# An antibody Fv against ribosomal protein uL18

The binder covers a surface with two parts: a patch of strands bearing histidines and small side chains, and neighbouring helices where charged residues lie among nonpolar ones. This surface belongs to the large ribosomal subunit protein uL18 of Corynebacterium kroppenstedtii. All structures and binding effects described here are computed, and none is measured.

Target sequence: MSNDNKRLPIGKDIATRRRVARKARHFRIRKNLRGTAEIPRLVVHRTSRHMHVQVIDDTIGHTLAAASSIEPEVRAMEGDKKARGAKVGELIAERAKAKGIETVKFDRGGYKYHGRVAALADAAREGGLKF

Starting design: VH: EVQLVQSGAEVKKPGASVKVSCKASGYTFTQHLMHWVRQAPGQGLEWIGYILPKNGGTTYRRKFQGRVTMTADTSTSTVYMELSSLRSEDTAVYYCARLSKAYYGFYYWGQGTLVTVSS VL: DVQVTQSPSSLSASVGDRVTITCRSSQSLYLKFGFNLLSWYLHKPGKAPQLLIYEASRRASGVPDRFSGSGSGTDFTLTISSLQPEDFATYYCQQNLEIPFTFGQGTKVEIK

Structure prediction before any mutation:
Amino acid sequence: MSNDNKRLPIGKDIATRRRVARKARHFRIRKNLRGTAEIPRLVVHRTSRHMHVQVIDDTIGHTLAAASSIEPEVRAMEGDKKARGAKVGELIAERAKAKGIETVKFDRGGYKYHGRVAALADAAREGGLKF
Amino acid sequence: EVQLVQSGAEVKKPGASVKVSCKASGYTFTQHLMHWVRQAPGQGLEWIGYILPKNGGTTYRRKFQGRVTMTADTSTSTVYMELSSLRSEDTAVYYCARLSKAYYGFYYWGQGTLVTVSS
Amino acid sequence: DVQVTQSPSSLSASVGDRVTITCRSSQSLYLKFGFNLLSWYLHKPGKAPQLLIYEASRRASGVPDRFSGSGSGTDFTLTISSLQPEDFATYYCQQNLEIPFTFGQGTKVEIK
């Protein structure tokens, strides 16, 4: 159903090339990680300053739960970006469980399983999410 | 079950201070911000600030900066809000409130503490 | 600071009426991934405020389904589909996106 030969254009600057490469990596990962209502997809979005996470039912394109390092509770805590990533993981686990979600498919969003992403994932597991 | 129980009503003169307590139970006290909100007679709701009991970190609305001090006693699971240099316009019901982990709104509220400032 | 403004400031209605209250924010309350950090509260004299709606459109636990929220970005609406005797109260919107948290000035719903 997809356009098999479509590629994002390669820009001339470094920022454009990084953006295009990340999109390609995330597209490949997402094809293998489709969330449902019963086992939704937990996806991570990282910026230089913040982390955001969603739990998504891909069959209807609906976000079931979300958490972000922009939230006052995360902004108020001590620690570095890894500690804040862990807090975001703790929050998403709690919010998912409050909605009856125990198992998710973890989608690292095209980022390596390292640093802040790993901290978020480990905290989500410690908070009771299975993946 | 989360409960927030506040201290009783207070009557104060202008220039005095008041310290309102909020005792929390039913959750891990150190892991949640405690917020304070007030309502003066005939007025709407006004956010004052919050404290994180784990480390005592606070954030206050600018108009209260310098007059409000929030503290937490983790041994009794109690947050205190002290407001100094009281004026008649500080007459209000003061509430402690907490966000739910599941909701981005103040789901848990104390019963309110009336503070009356009169000459 | 983010300002939120409600309309109307008061209204009179009868039991069974459909009631609509609007809230406008001075800046977008859209948080990444499609949710808006706008809450609605019911407040009666002598009682603590009660959370009705969070994330613009989600009902808090125990809130009857006659209450619904809608809107996104800067424009939001609370609707009571069929007003009940216990619904005569003052209603507040509140933004949760940015410190300081701010409330609308309130909308008093009075019995006609």

Binder residues carry the prefix H: for the heavy chain or L: for the light chain, while target residues have no prefix. Numbering is sequential along each chain and follows no antibody scheme. Each variant is made from, and compared with, the best design so far, called the incumbent.

## The strand patch and the helical rim

What happens when CDR-H1 takes H:Q31S and H:H32Y together? The pair is expected to reduce affinity. In the incumbent, H:Q31 only grazes K87 and E90, and H:H32 grazes E73. The variant cannot be placed reliably on the target, and such faint starting contacts do not explain the loss.

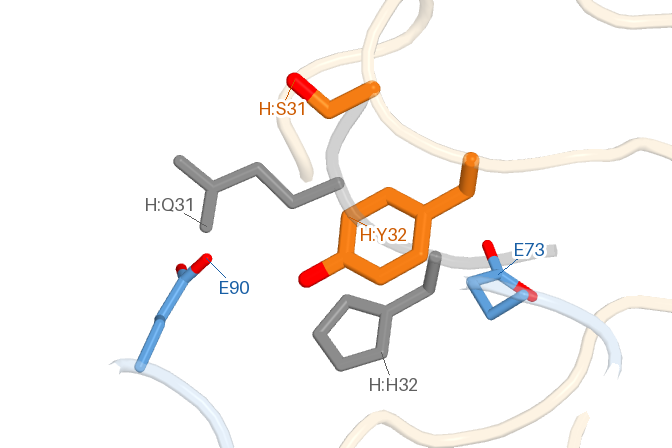
H:Q31S and H:H32Y near E73 and E90, with old side chains in gray, new ones in orange and target residues in blue. Each close-up shows one of several predicted models, with close polar atoms joined by dashes; the text follows the consensus of the predictions, so the two can differ.

How does L:F33R, in CDR-L1, fare? It brings a large predicted loss. L:F33 lies against H45, H52 and Q54 on the strands, whereas the arginine variant has no dependable pose. A flat, neutral ring probably suits these histidines better than a flexible, charged side chain.

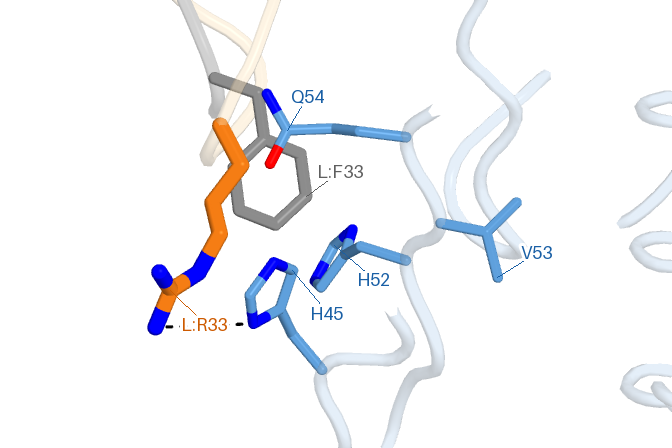
L:F33R with target residues H45, H52, V53 and Q54.

And lysine at the same position, L:F33K? This too is expected to reduce affinity sharply. The ring that meets H45, H52 and Q54 is gone, and the binding geometry is again uncertain. Both results suggest that a long cationic side chain is a poor substitute for aromatic packing here.

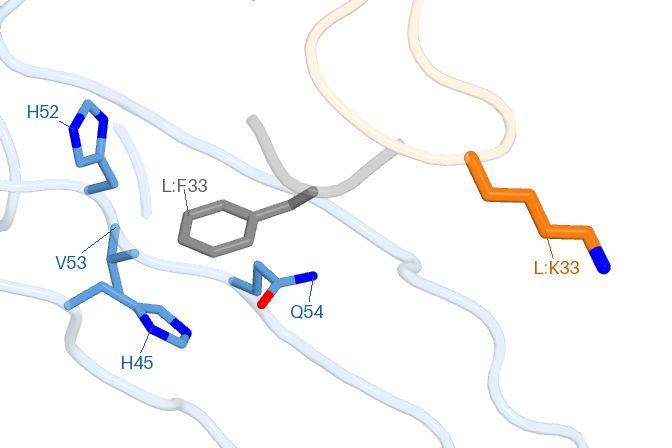
L:F33K, overlaid on the incumbent's pose, with H45, H52, V53 and Q54.

What follows from combining H:L33V with H:N55D? The combination is predicted to be very harmful. In the incumbent, H:L33 rests on E73 and H:N55 hydrogen-bonds to E78; the variant gives no trustworthy model. Valine may be too short, and aspartate may repel E78, but the two effects cannot be separated.

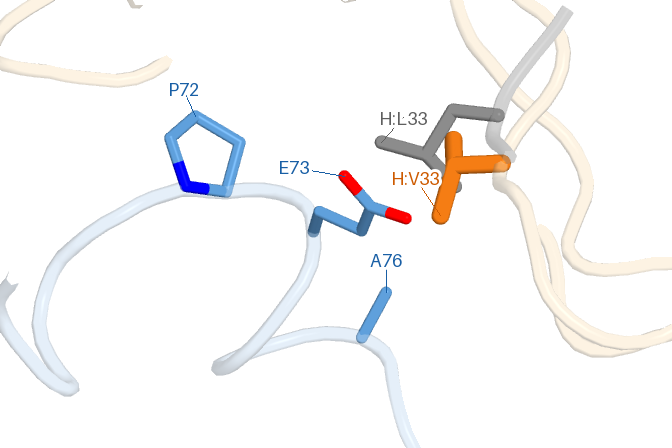
H:L33V with target residues P72, E73 and A76.

What if CDR-L1 carries L:K32E and L:F33T? The result is a large predicted loss. The edits reverse the charge of a residue touching H52 and remove the ring from the histidine patch, leaving no reliable pose. Losing the ring is a plausible cause, given the single edits at L:F33, although the glutamate may contribute.

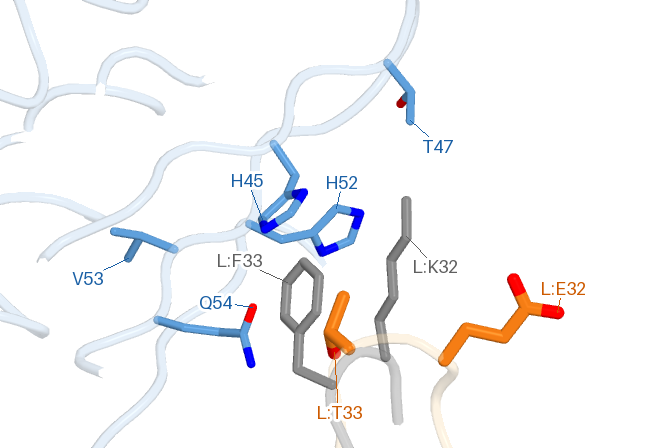
L:K32E and L:F33T, overlaid on the incumbent's pose, with H45, T47, H52, V53 and Q54.

How do H:N55D, L:R58Q and L:F101Q act together? They are expected to reduce affinity greatly, so the starting design remains the incumbent. There, H:N55 bonds to E78, L:R58 touches the like-charged K99, and L:F101 covers P72. The variant's contacts are too uncertain to read. Any relief of repulsion at K99 may be outweighed by placing an acid near E78 or taking the ring off P72.

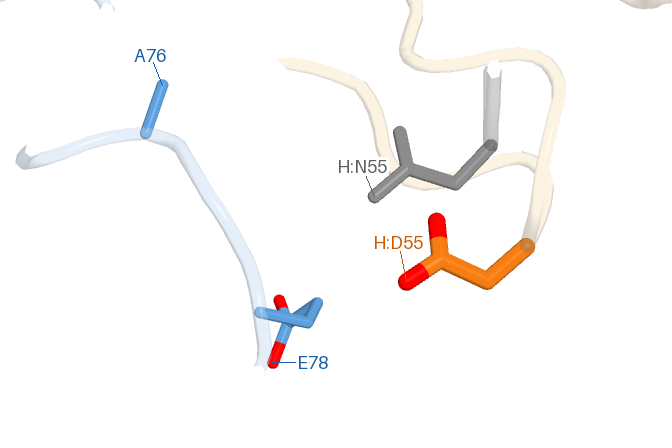
H:N55D with target residues A76 and E78.

## The helical face and its border with the strands

What does H:K101L do in CDR-H3? It is expected to enhance affinity, and this variant becomes the incumbent. The lysine lies against E94 and forms a salt bridge with it. Leucine gives up that bridge but touches E90, L91 and E94, keeping the backbone hydrogen bond to R95. Packing against L91 and the glutamates' carbon stems is apparently worth more here than the charge pair.

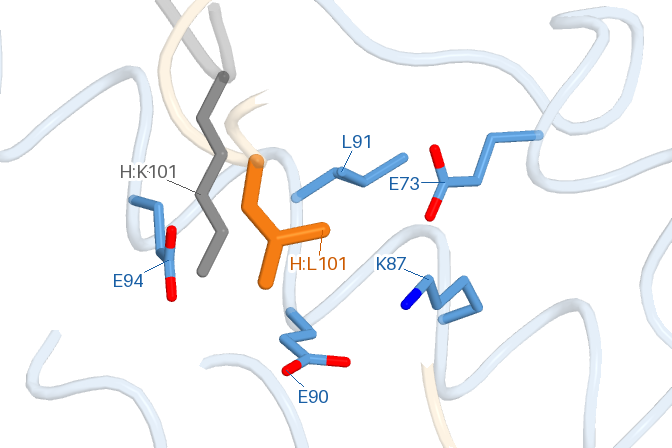
H:K101L with target residues E73, K87, E90, L91 and E94.

Does the isomer swap H:L33I matter? It gives a predicted loss. In the current incumbent, H:L33 reaches both E73 and A76, while isoleucine reaches only E73. The two side chains are equally large, so shape is the likely cause: branching next to the backbone seems to leave A76 out of reach.

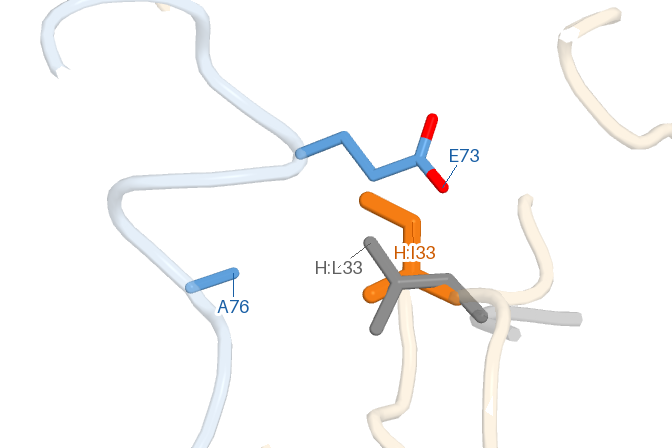
H:L33I with target residues E73 and A76.

What comes of H:L101Y, L:E55D and L:N96H? The set is predicted to be harmful. Tyrosine keeps the contacts with L91, E94 and R95, trades E90 for E73 and K87, and hydrogen-bonds to K87. The shorter L:D55 loses the salt bridge to K99, and L:H96 only brushes P72, as the asparagine does.

Elsewhere, the backbone of L:L97 gains a hydrogen bond to R75, but L:F33 and L:F35 leave T63, and L:F35 also leaves A65. The new hydrogen bonds evidently do not compensate, though no single edit can be blamed.

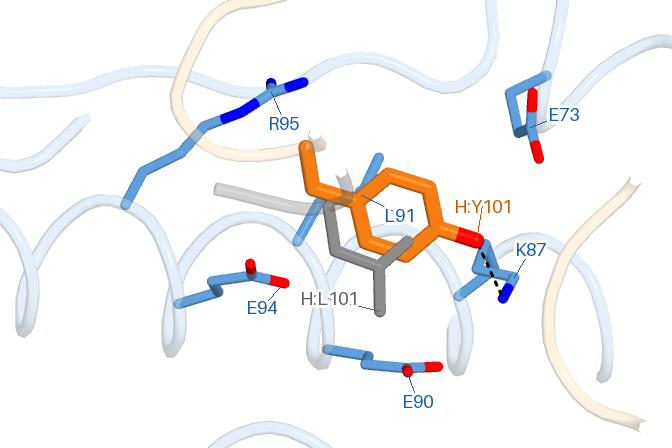
H:L101Y with target residues E73, K87, E90, L91, E94 and R95.

How does the design respond to L:F35M with L:N96L? The pair is predicted to be helpful, and both edits pass into the incumbent. L:F35 lies on T63, A65 and A66, whereas the flexible methionine meets A66 and E71. L:L96 remains at the fringe of P72.

H:L52 gains contact with E78 and H:Y104 with E73. Meanwhile H:L101 loses E94, L:F33 loses T63, and the salt bridge from L:E55 to K99 disappears. These mixed changes do not clearly explain the gain or assign it to either edit.

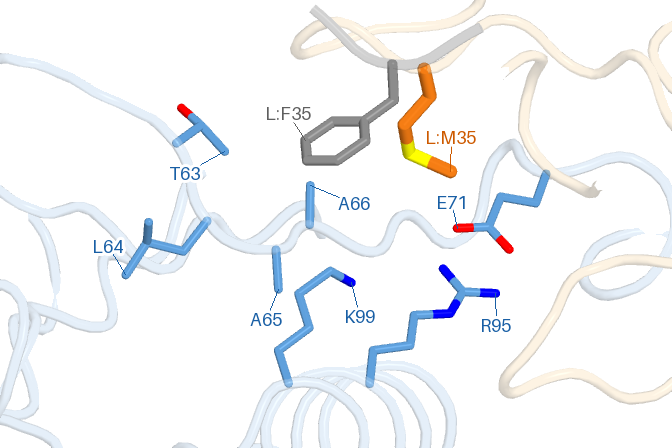
L:F35M with target residues T63, L64, A65, A66, E71, R95 and K99.

## The stretch from E73 to E78

What is the effect of H:Q31A, H:L33F and H:L52N? They give a predicted gain, and all three are carried forward. H:F33 keeps the leucine's contacts with E73 and A76 and adds M77. H:N52 replaces packing against M77 and E78 with a hydrogen bond to E78, and nearby H:K54 now lies against E78 and forms a salt bridge. H:A31, like the glutamine, makes only glancing contact.

H:L101 also regains E94, while H:Y50 loses A76 and H:Y104 loses its packing with E71 and a hydrogen bond to the E73 backbone. A reasonable reading is that the ring covers the nonpolar surface while polar groups satisfy E78, but the credit belongs to the set.

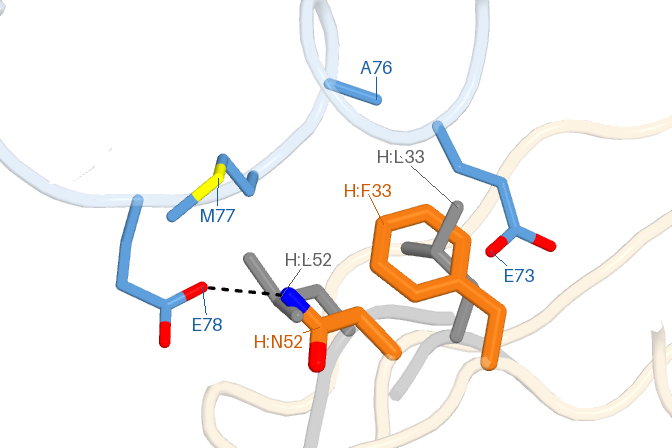
H:L33F and H:L52N with target residues E73, A76, M77 and E78.

What does shortening a CDR-H3 side chain with H:L99V do? It is predicted to be harmless but no improvement, so the incumbent stays. Both side chains touch E73, and H:Y104 regains E71. This position seems to tolerate either aliphatic shape.

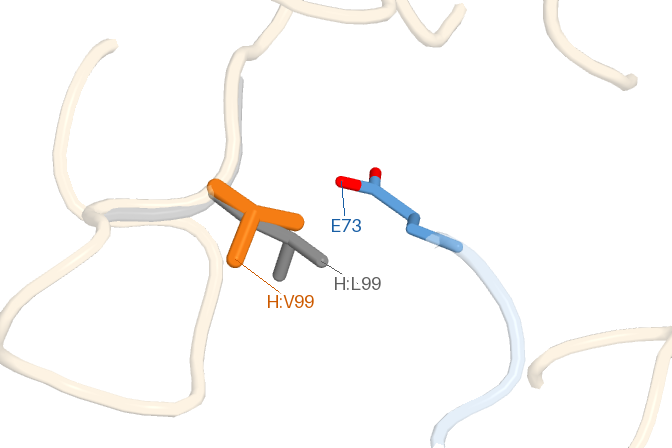
H:L99V with target residue E73.

Where do H:N52Y and L:L96I lead? Predicted affinity is about unchanged, and neither edit is kept. Tyrosine exchanges the hydrogen bond to E78 for packing against M77, while L:I96, like the leucine, hardly reaches P72. H:Y104 adds contacts with E71 and R95. The added packing may roughly offset the lost bond.

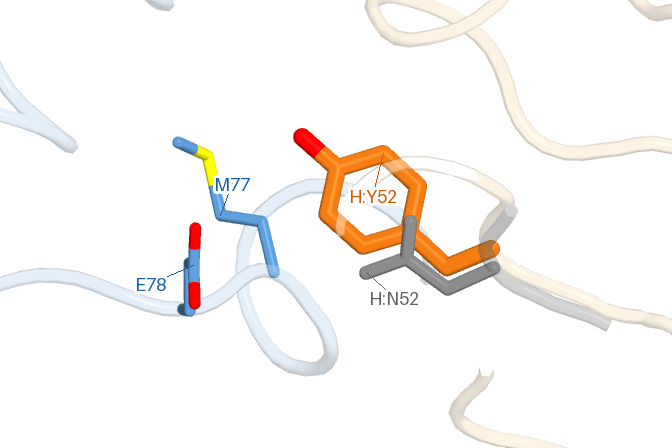
H:N52Y with target residues M77 and E78.

How does H:K54H compare? It is expected to leave affinity much the same, and the lysine stays. Histidine still lies against E78, with a hydrogen bond in place of the salt bridge, and H:Y104 again picks up E71. This suggests that either kind of polar pairing can serve E78.

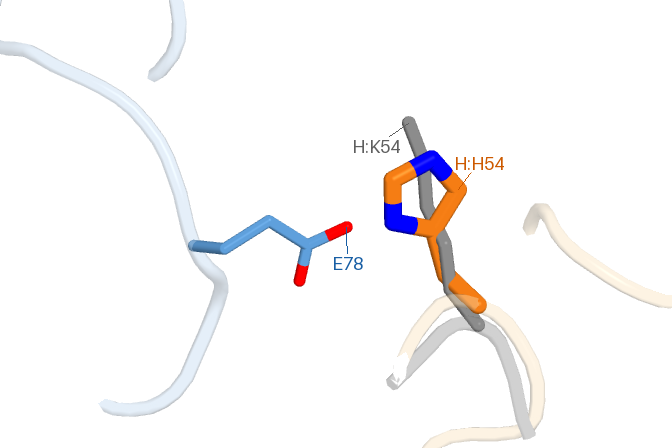
H:K54H with target residue E78.

## The strand patch at H52

What happens with L:K32Y in CDR-L1? It gives a predicted loss and is not kept. Tyrosine touches H52, as the lysine does. Across the interface, H:Y104 gains E71, but H:K54 loses both its packing and its salt bridge with E78. The local contact does not explain the result; the bulkier ring may shift how the whole Fv sits.

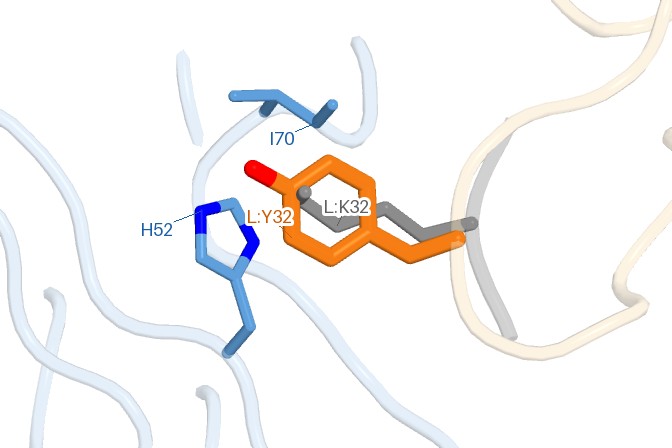
L:K32Y with target residues H52 and I70.

## The interface as a whole

The best design overall carries H:Q31A, H:L33F, H:L52N, H:K101L, L:F35M and L:N96L. It shows a large predicted gain over the start, and its interface is modelled with confidence.

Final design: VH: EVQLVQSGAEVKKPGASVKVSCKASGYTFTAHFMHWVRQAPGQGLEWIGYINPKNGGTTYRRKFQGRVTMTADTSTSTVYMELSSLRSEDTAVYYCARLSLAYYGFYYWGQGTLVTVSS VL: DVQVTQSPSSLSASVGDRVTITCRSSQSLYLKFGMNLLSWYLHKPGKAPQLLIYEASRRASGVPDRFSGSGSGTDFTLTISSLQPEDFATYYCQQLLEIPFTFGQGTKVEIK

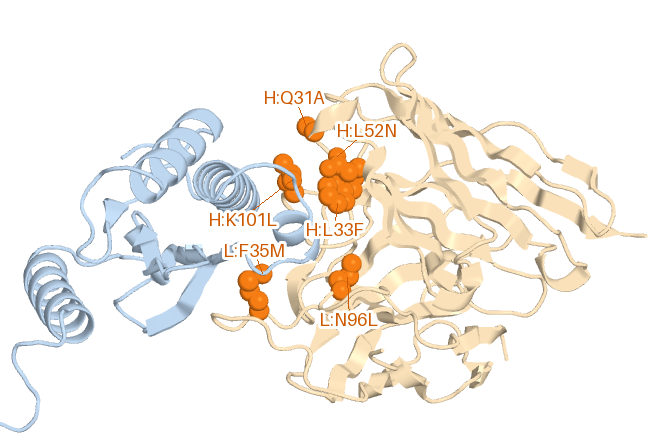
The whole final complex, with the target in pale blue, the binder in pale orange and side chains that differ from the start as orange spheres.

The predictions favor nonpolar packing on both parts of this surface. The clearest evidence, from single edits, supports the aromatic L:F33 against H45, H52 and Q54, and the aliphatic H:L101 against E90, L91 and E94. Grouped edits support, less directly, a broad ring at H:F33 across E73, A76 and M77, a flexible L:M35 at A66, and hydrogen-bond donors at H:N52 and H:K54 facing E78. L:F101 covers P72 in the best design, though it is never tested alone.

The predictions tolerate valine in place of H:L99 and histidine in place of H:K54. They disfavor a positive charge replacing L:F33, tyrosine replacing L:K32, and branching next to the backbone at heavy-chain position 33. An acid facing E78 also looks worth avoiding, although H:N55D appears only alongside other edits.